The target is the bacterial endoribonuclease YoeB: MELRWSKNALKDIEYWKKTDSTKVKRIKELINNIVDSPYEGIGKPEPLRFEWTGYWSRRINSEHRLIYKYNEQYIEIVSCRYHYGK

The starting binder is a nanobody (VHH), numbered sequentially along its chain: QVQLVESGGGLVQAEGSLRLSCLVSGDAFSDSLLGWYRQAPGKQREFVARINSRGNIYYADSVRGRFTISKDNSKKTLYLQMGSLQPEDTAVYYCRLVSLGIYWGQGTQVTVSS

Every structure and binding outcome described here is computed rather than measured.

The first mutant carries L100I, in CDR3. The binder's L100 lies against the target's W5, I13 and K28, and its backbone hydrogen-bonds to W5. This mutant is predicted to underperform the starting design, which remains the running best. Isoleucine keeps the hydrogen bond and the contacts with W5 and K28, but loses I13. Although equal to leucine in size, it branches closer to the backbone and probably fits the site less well.

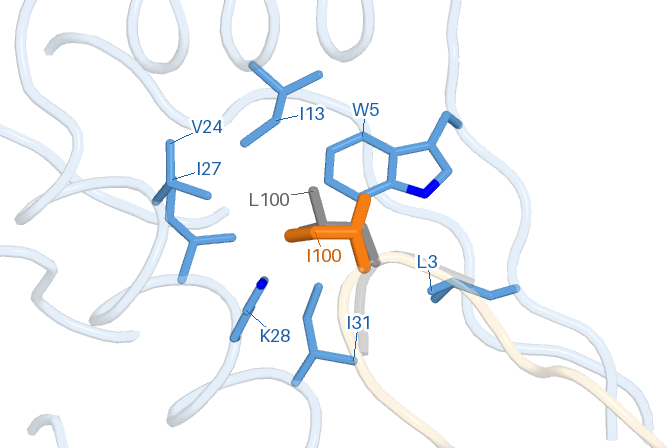
L100I beside target W5, I13 and K28, with the old side chain gray, the new one orange and target residues blue. Here and below, any dashes link polar atoms that lie close in one sampled model; the discussion ignores those that don't recur across predictions.

R50T replaces a CDR2 arginine that rests against the target's helical D36 and forms a salt bridge with it. Carrying R50T, the binder is predicted to bind worse than the running best. Threonine only grazes D36, and a new salt bridge between binder D31 and target K28 does not compensate. The acidic site seems to call for arginine's reach and charge.

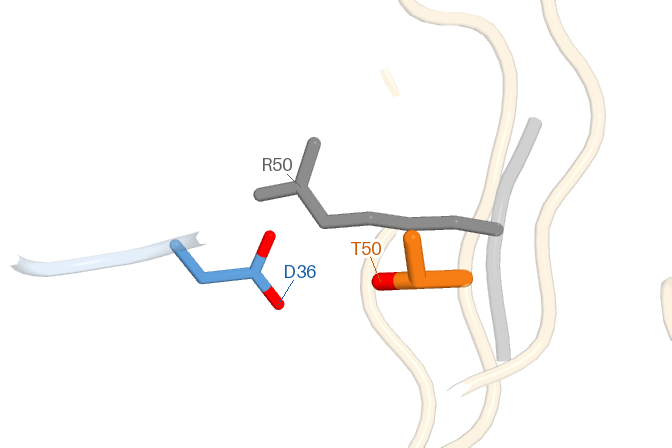
R50T beside target D36.

S53E in CDR2 and S99T in CDR3 come together. Both serines make only faint contact, S53 with target N32, and S99 with target L3, K28, I31 and N32. Swapping in the pair is expected to leave a stronger binder, and both mutations are carried forward. E53 hydrogen-bonds to N32, though it sits near the like charge of target E29, while T99 remains peripheral. Binder D31 also gains a salt bridge to target K28. The new polar bonds may explain the gain, but neither mutation can be credited alone.

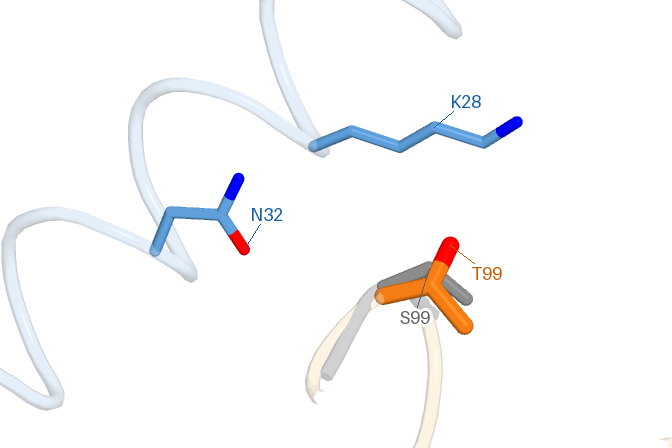
S99T beside target K28 and N32.

L100D puts an acid in place of the leucine that meets target W5, I13 and K28. In this variant, the binder's predicted hold on the target is far weaker. No reliable bound arrangement emerges, so there are no new contacts to read. A likely cause is the cost of stripping water from a charged group in a largely hydrophobic site.

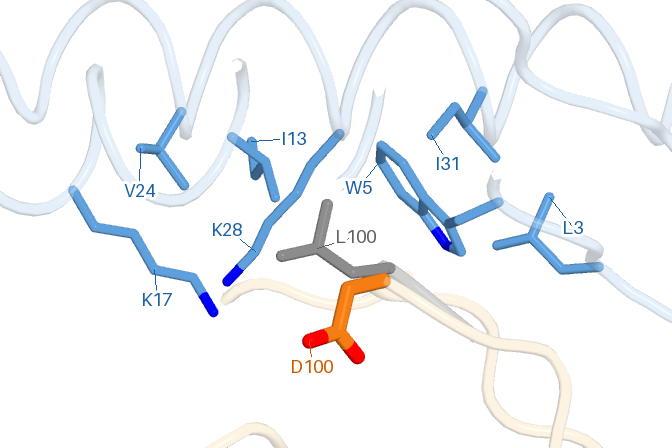
L100D among target L3, W5, I13 and K28.

A28D changes a CDR1 alanine that has no consistent contact with the target. The mutant is predicted to outperform the running best and takes its place. The binder's new D28 forms a salt bridge with the target's K28, which binder D31 already engages. A second acid plausibly complements this lysine, at a position where no existing contact has to be given up.

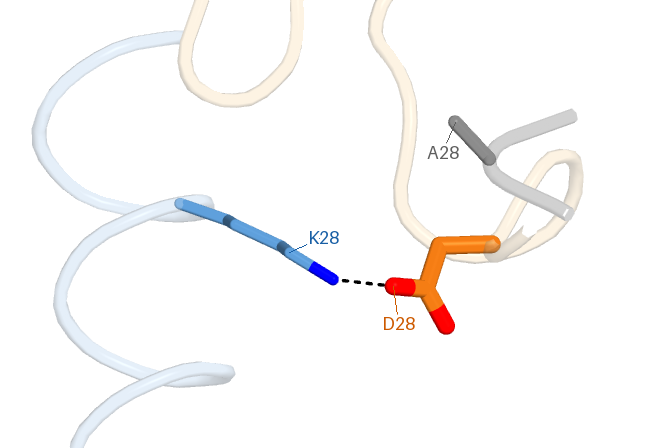
A28D beside target K28.

The next mutant combines D31N in CDR1 with G101R in CDR3. Binder D31 lies against target K28, forms a salt bridge with it and makes a backbone hydrogen bond to N32, while G101 just brushes target L3. Carrying both mutations, the binder is predicted to bind far worse than the running best. N31 retains only the backbone bond, R101 gains nothing, and binder V98 loses its contact with target V35. The lost charge pair, the crowding of a former glycine site, or both could be responsible.

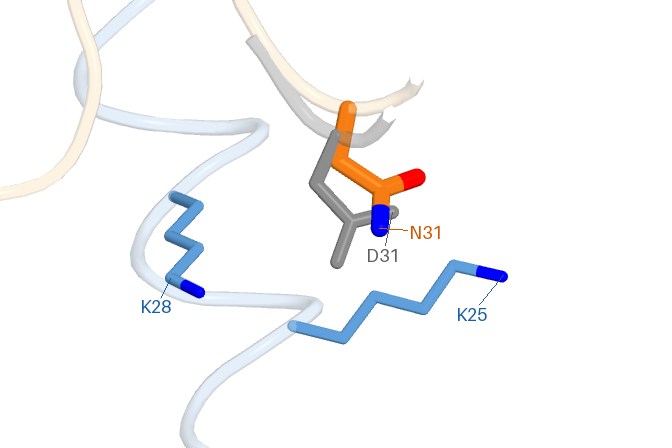
D31N beside target K25 and K28.

L33M is paired with R50Y. The binder's L33, in CDR1, sits against target N32 and V35, and R50 holds the salt bridge to D36. Swapping in these mutations is expected to leave a much weaker binder. The pose shifts: M33 now meets target K28, E29 and N32, Y50 scarcely reaches N32, and binder Y37 takes up D36. Binder D28 and D31 both lose their salt bridges to K28. The original pair may help keep the binder aligned along the target's helix.

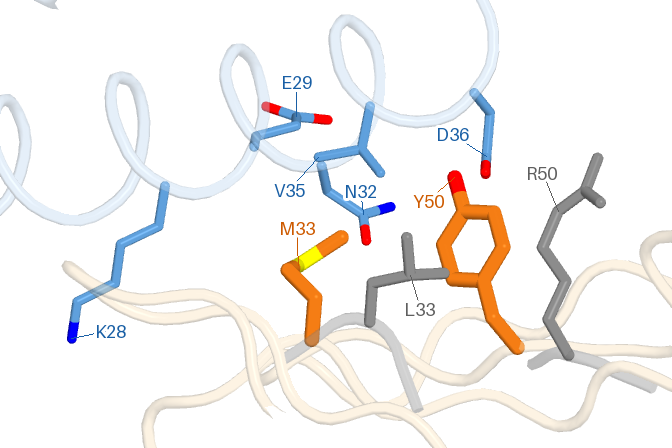
L33M and R50Y with target K28, E29, N32, V35 and D36.

Y58K replaces a CDR2 tyrosine with no lasting target contact. In this variant, the binder's predicted hold is stronger, and it becomes the running best. K58 makes no lasting contact either. Elsewhere, binder L33 extends to target D36, while target E29 loses both its unfavorable proximity to binder E53 and a salt bridge with binder R54. The benefit may be indirect, and the contacts do not clearly explain it.

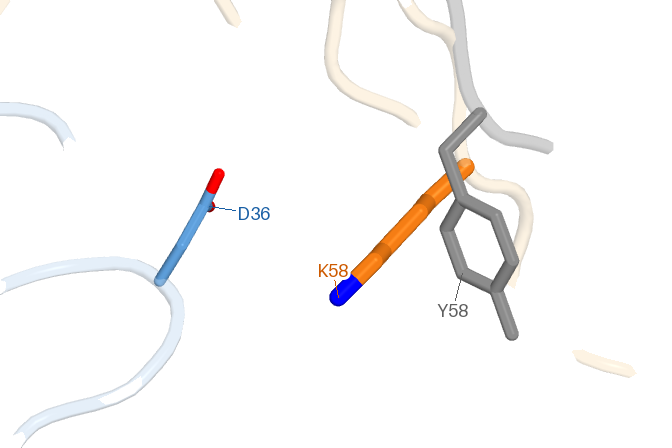
Y58K with target D36.

D31W and E53N alter two acidic binder residues. D31 has its salt bridge to target K28 and backbone bond to N32, and E53 also hydrogen-bonds to N32. This mutant is predicted to underperform the running best by a wide margin. W31 keeps the backbone bond and leans on target K25, while N53 only skims E29. Added bulk apparently cannot replace the lost salt bridge and hydrogen bond, though the two losses cannot be weighed separately.

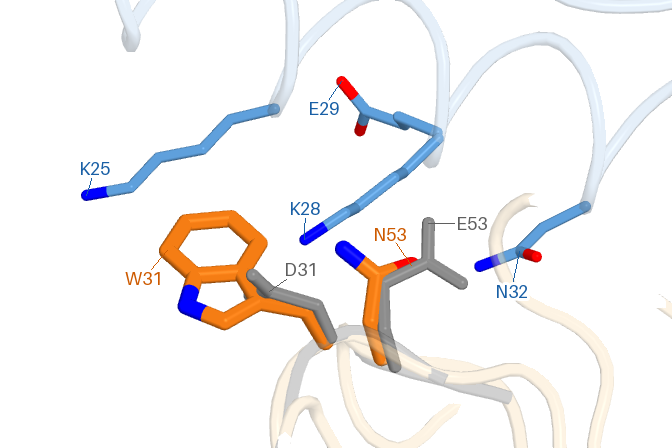
D31W and E53N with target K25, K28, E29 and N32.

I102P changes the CDR3 isoleucine that covers the target's M1, E2 and L3, where the chain enters a strand. Carrying I102P, the binder is predicted to bind far worse than the running best. The modelling finds no convincing placement for it. Proline offers less nonpolar reach, lacks a backbone NH and restricts the loop, any of which could unsettle CDR3 beside this strand.

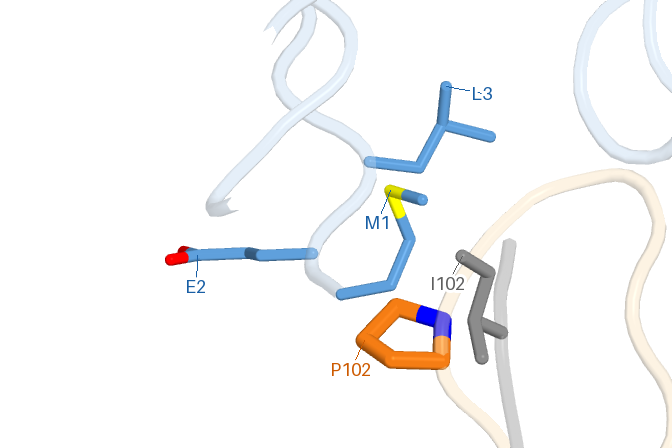
I102P, laid onto the earlier design's pose, with target M1, E2 and L3.

L100I returns together with I102V. Binder L100 contacts target W5, I13 and K28, and I102 spans M1 to L3. Swapping in both is expected to leave a much weaker binder. This time I100 keeps all of leucine's partners, but the shorter V102 loses M1. Binder L33 also leaves target D36, and binder E53 and R54 are again near target E29. Since L100I alone was already unfavorable, poorer fit at both positions may contribute, with a retained contact being no guarantee of a snug one.

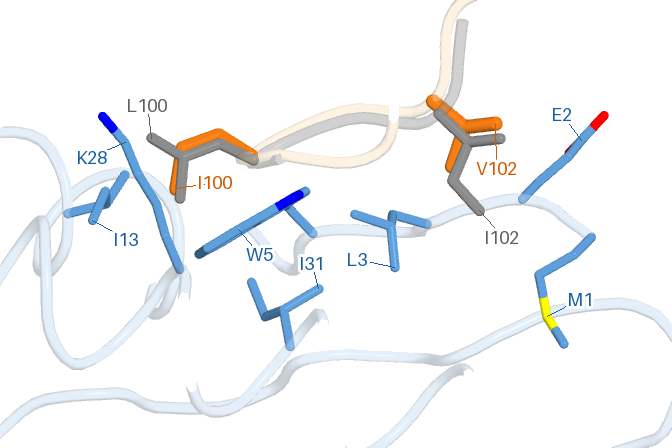
L100I and I102V with target M1, E2, L3, W5, I13 and K28.

D31E lengthens the binder acid that pairs with target K28 and bonds through its backbone to N32. In this variant, the binder's predicted hold is essentially unchanged, and the running best keeps D31. Glutamate preserves both interactions and adds close contact with K28. Together with the mutants containing N31 and W31, this suggests that charge matters more here than exact length.

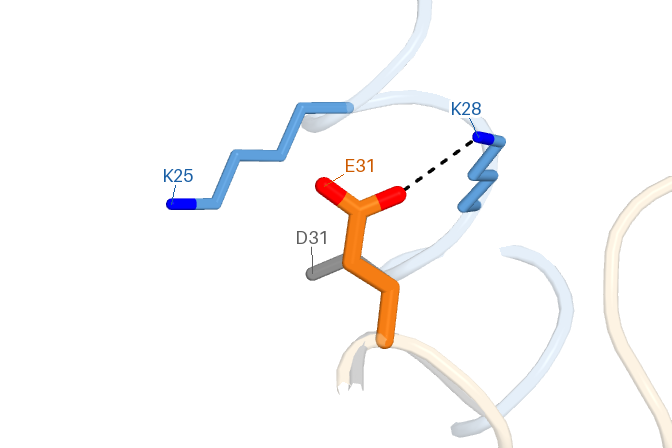
D31E beside target K25 and K28.

V98S replaces the CDR3 valine that rests against the target's helical V35. The mutant is predicted to fall far short of the running best. Serine makes only glancing contact with N32 and V35, and binder E53 again approaches the like charge of target E29. A small polar side chain probably leaves the nonpolar surface of V35 poorly covered.

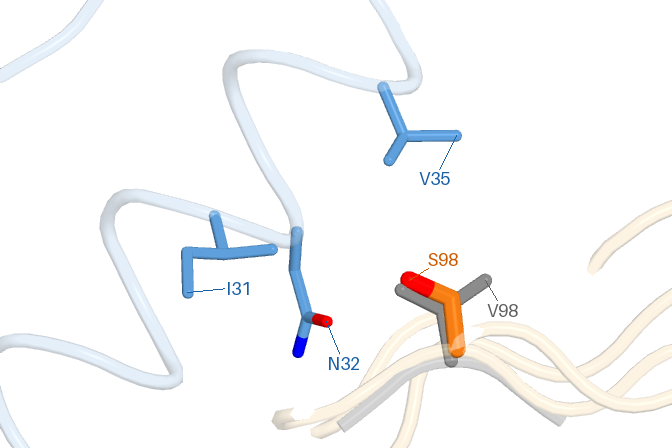
V98S beside target I31, N32 and V35.

V98I comes with G101E. Binder V98 touches target V35, and G101 lies at the fringe of target L3. Carrying the pair, the binder is predicted to bind far worse than the running best. I98 still meets V35, E101 remains marginal, and binder L33 loses target D36. These modest changes hardly explain so large a drop. Both mutants that replace G101 fare badly, hinting that the loop needs glycine's flexibility, but each includes another mutation.

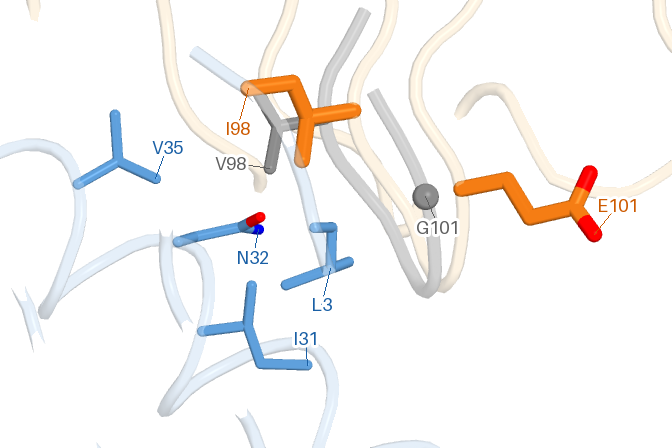
V98I and G101E with target L3, I31, N32 and V35.

D28S removes the binder's CDR1 aspartate that was introduced earlier and forms a salt bridge with target K28. Swapping in serine is expected to leave an about equally good binder, and D28 stays in the running best. S28 has only slight contact with the lysine, so this bridge appears dispensable. The earlier gain over alanine may therefore reflect a preference for a small polar residue rather than for charge itself.

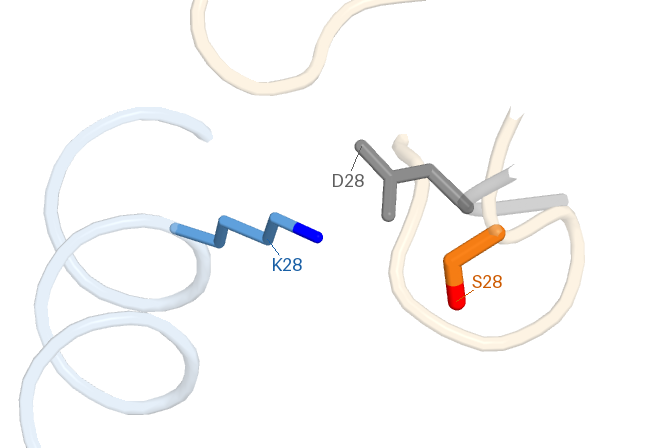
D28S beside target K28.

R50Y is now made alone, replacing the binder arginine that pairs with target D36. In this variant, the binder's predicted hold is weaker. Tyrosine lies against D36 and hydrogen-bonds to it, but the salt bridge is gone and binder L33 loses its contact with D36. As with threonine, a neutral side chain seems an inadequate partner for this acid, even when it reaches far enough.

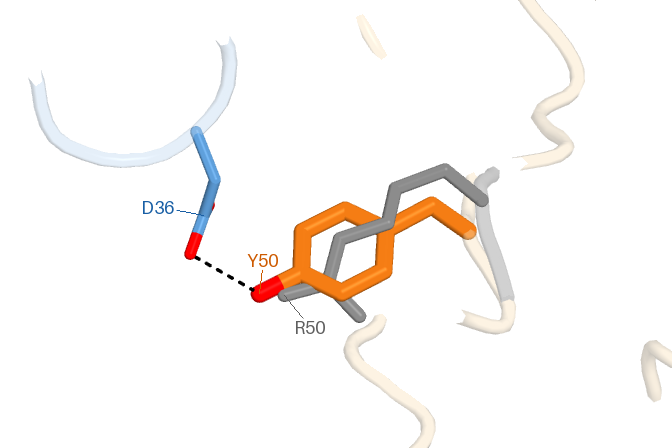
R50Y beside target D36.

The best design overall carries A28D, S53E, Y58K and S99T, and is predicted to bind far better than the start, with a confidently modelled interface: QVQLVESGGGLVQAEGSLRLSCLVSGDDFSDSLLGWYRQAPGKQREFVARINERGNIKYADSVRGRFTISKDNSKKTLYLQMGSLQPEDTAVYYCRLVTLGIYWGQGTQVTVSS

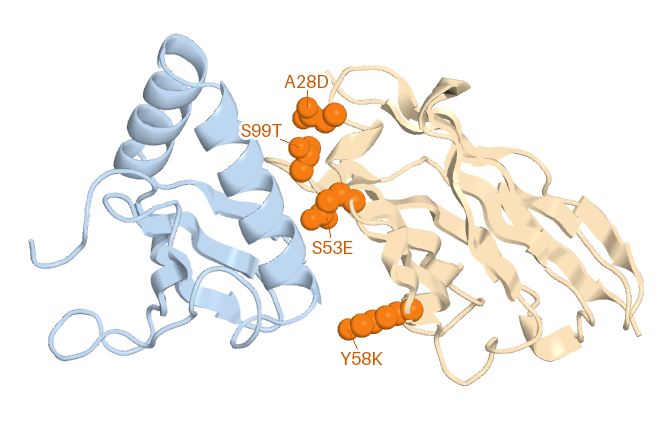
The final complex, with the target pale blue, the binder pale orange and the side chains that differ from the start as orange spheres.

Against YoeB, the predictions favor closely fitted hydrophobic side chains in CDR3: L100 against target W5, I13 and K28, I102 over M1 to L3, and V98 against V35. Along the target's helix they favor complementary charges, with arginine at binder position 50 for D36 and either acid at position 31 for K28. Binder L33, against N32, V35 and D36, and E53, bonded to N32, complete the interface, though neither was changed alone. Position 28 accepts aspartate or serine, and lysine is preferred to tyrosine at 58 despite making no steady contact.

The predictions disfavor an acid or isoleucine at binder position 100, proline at 102, serine at 98 and neutral replacements for R50. With less certainty, because the mutations came in pairs, they also argue against removing the charge at 31, shortening I102 or replacing G101.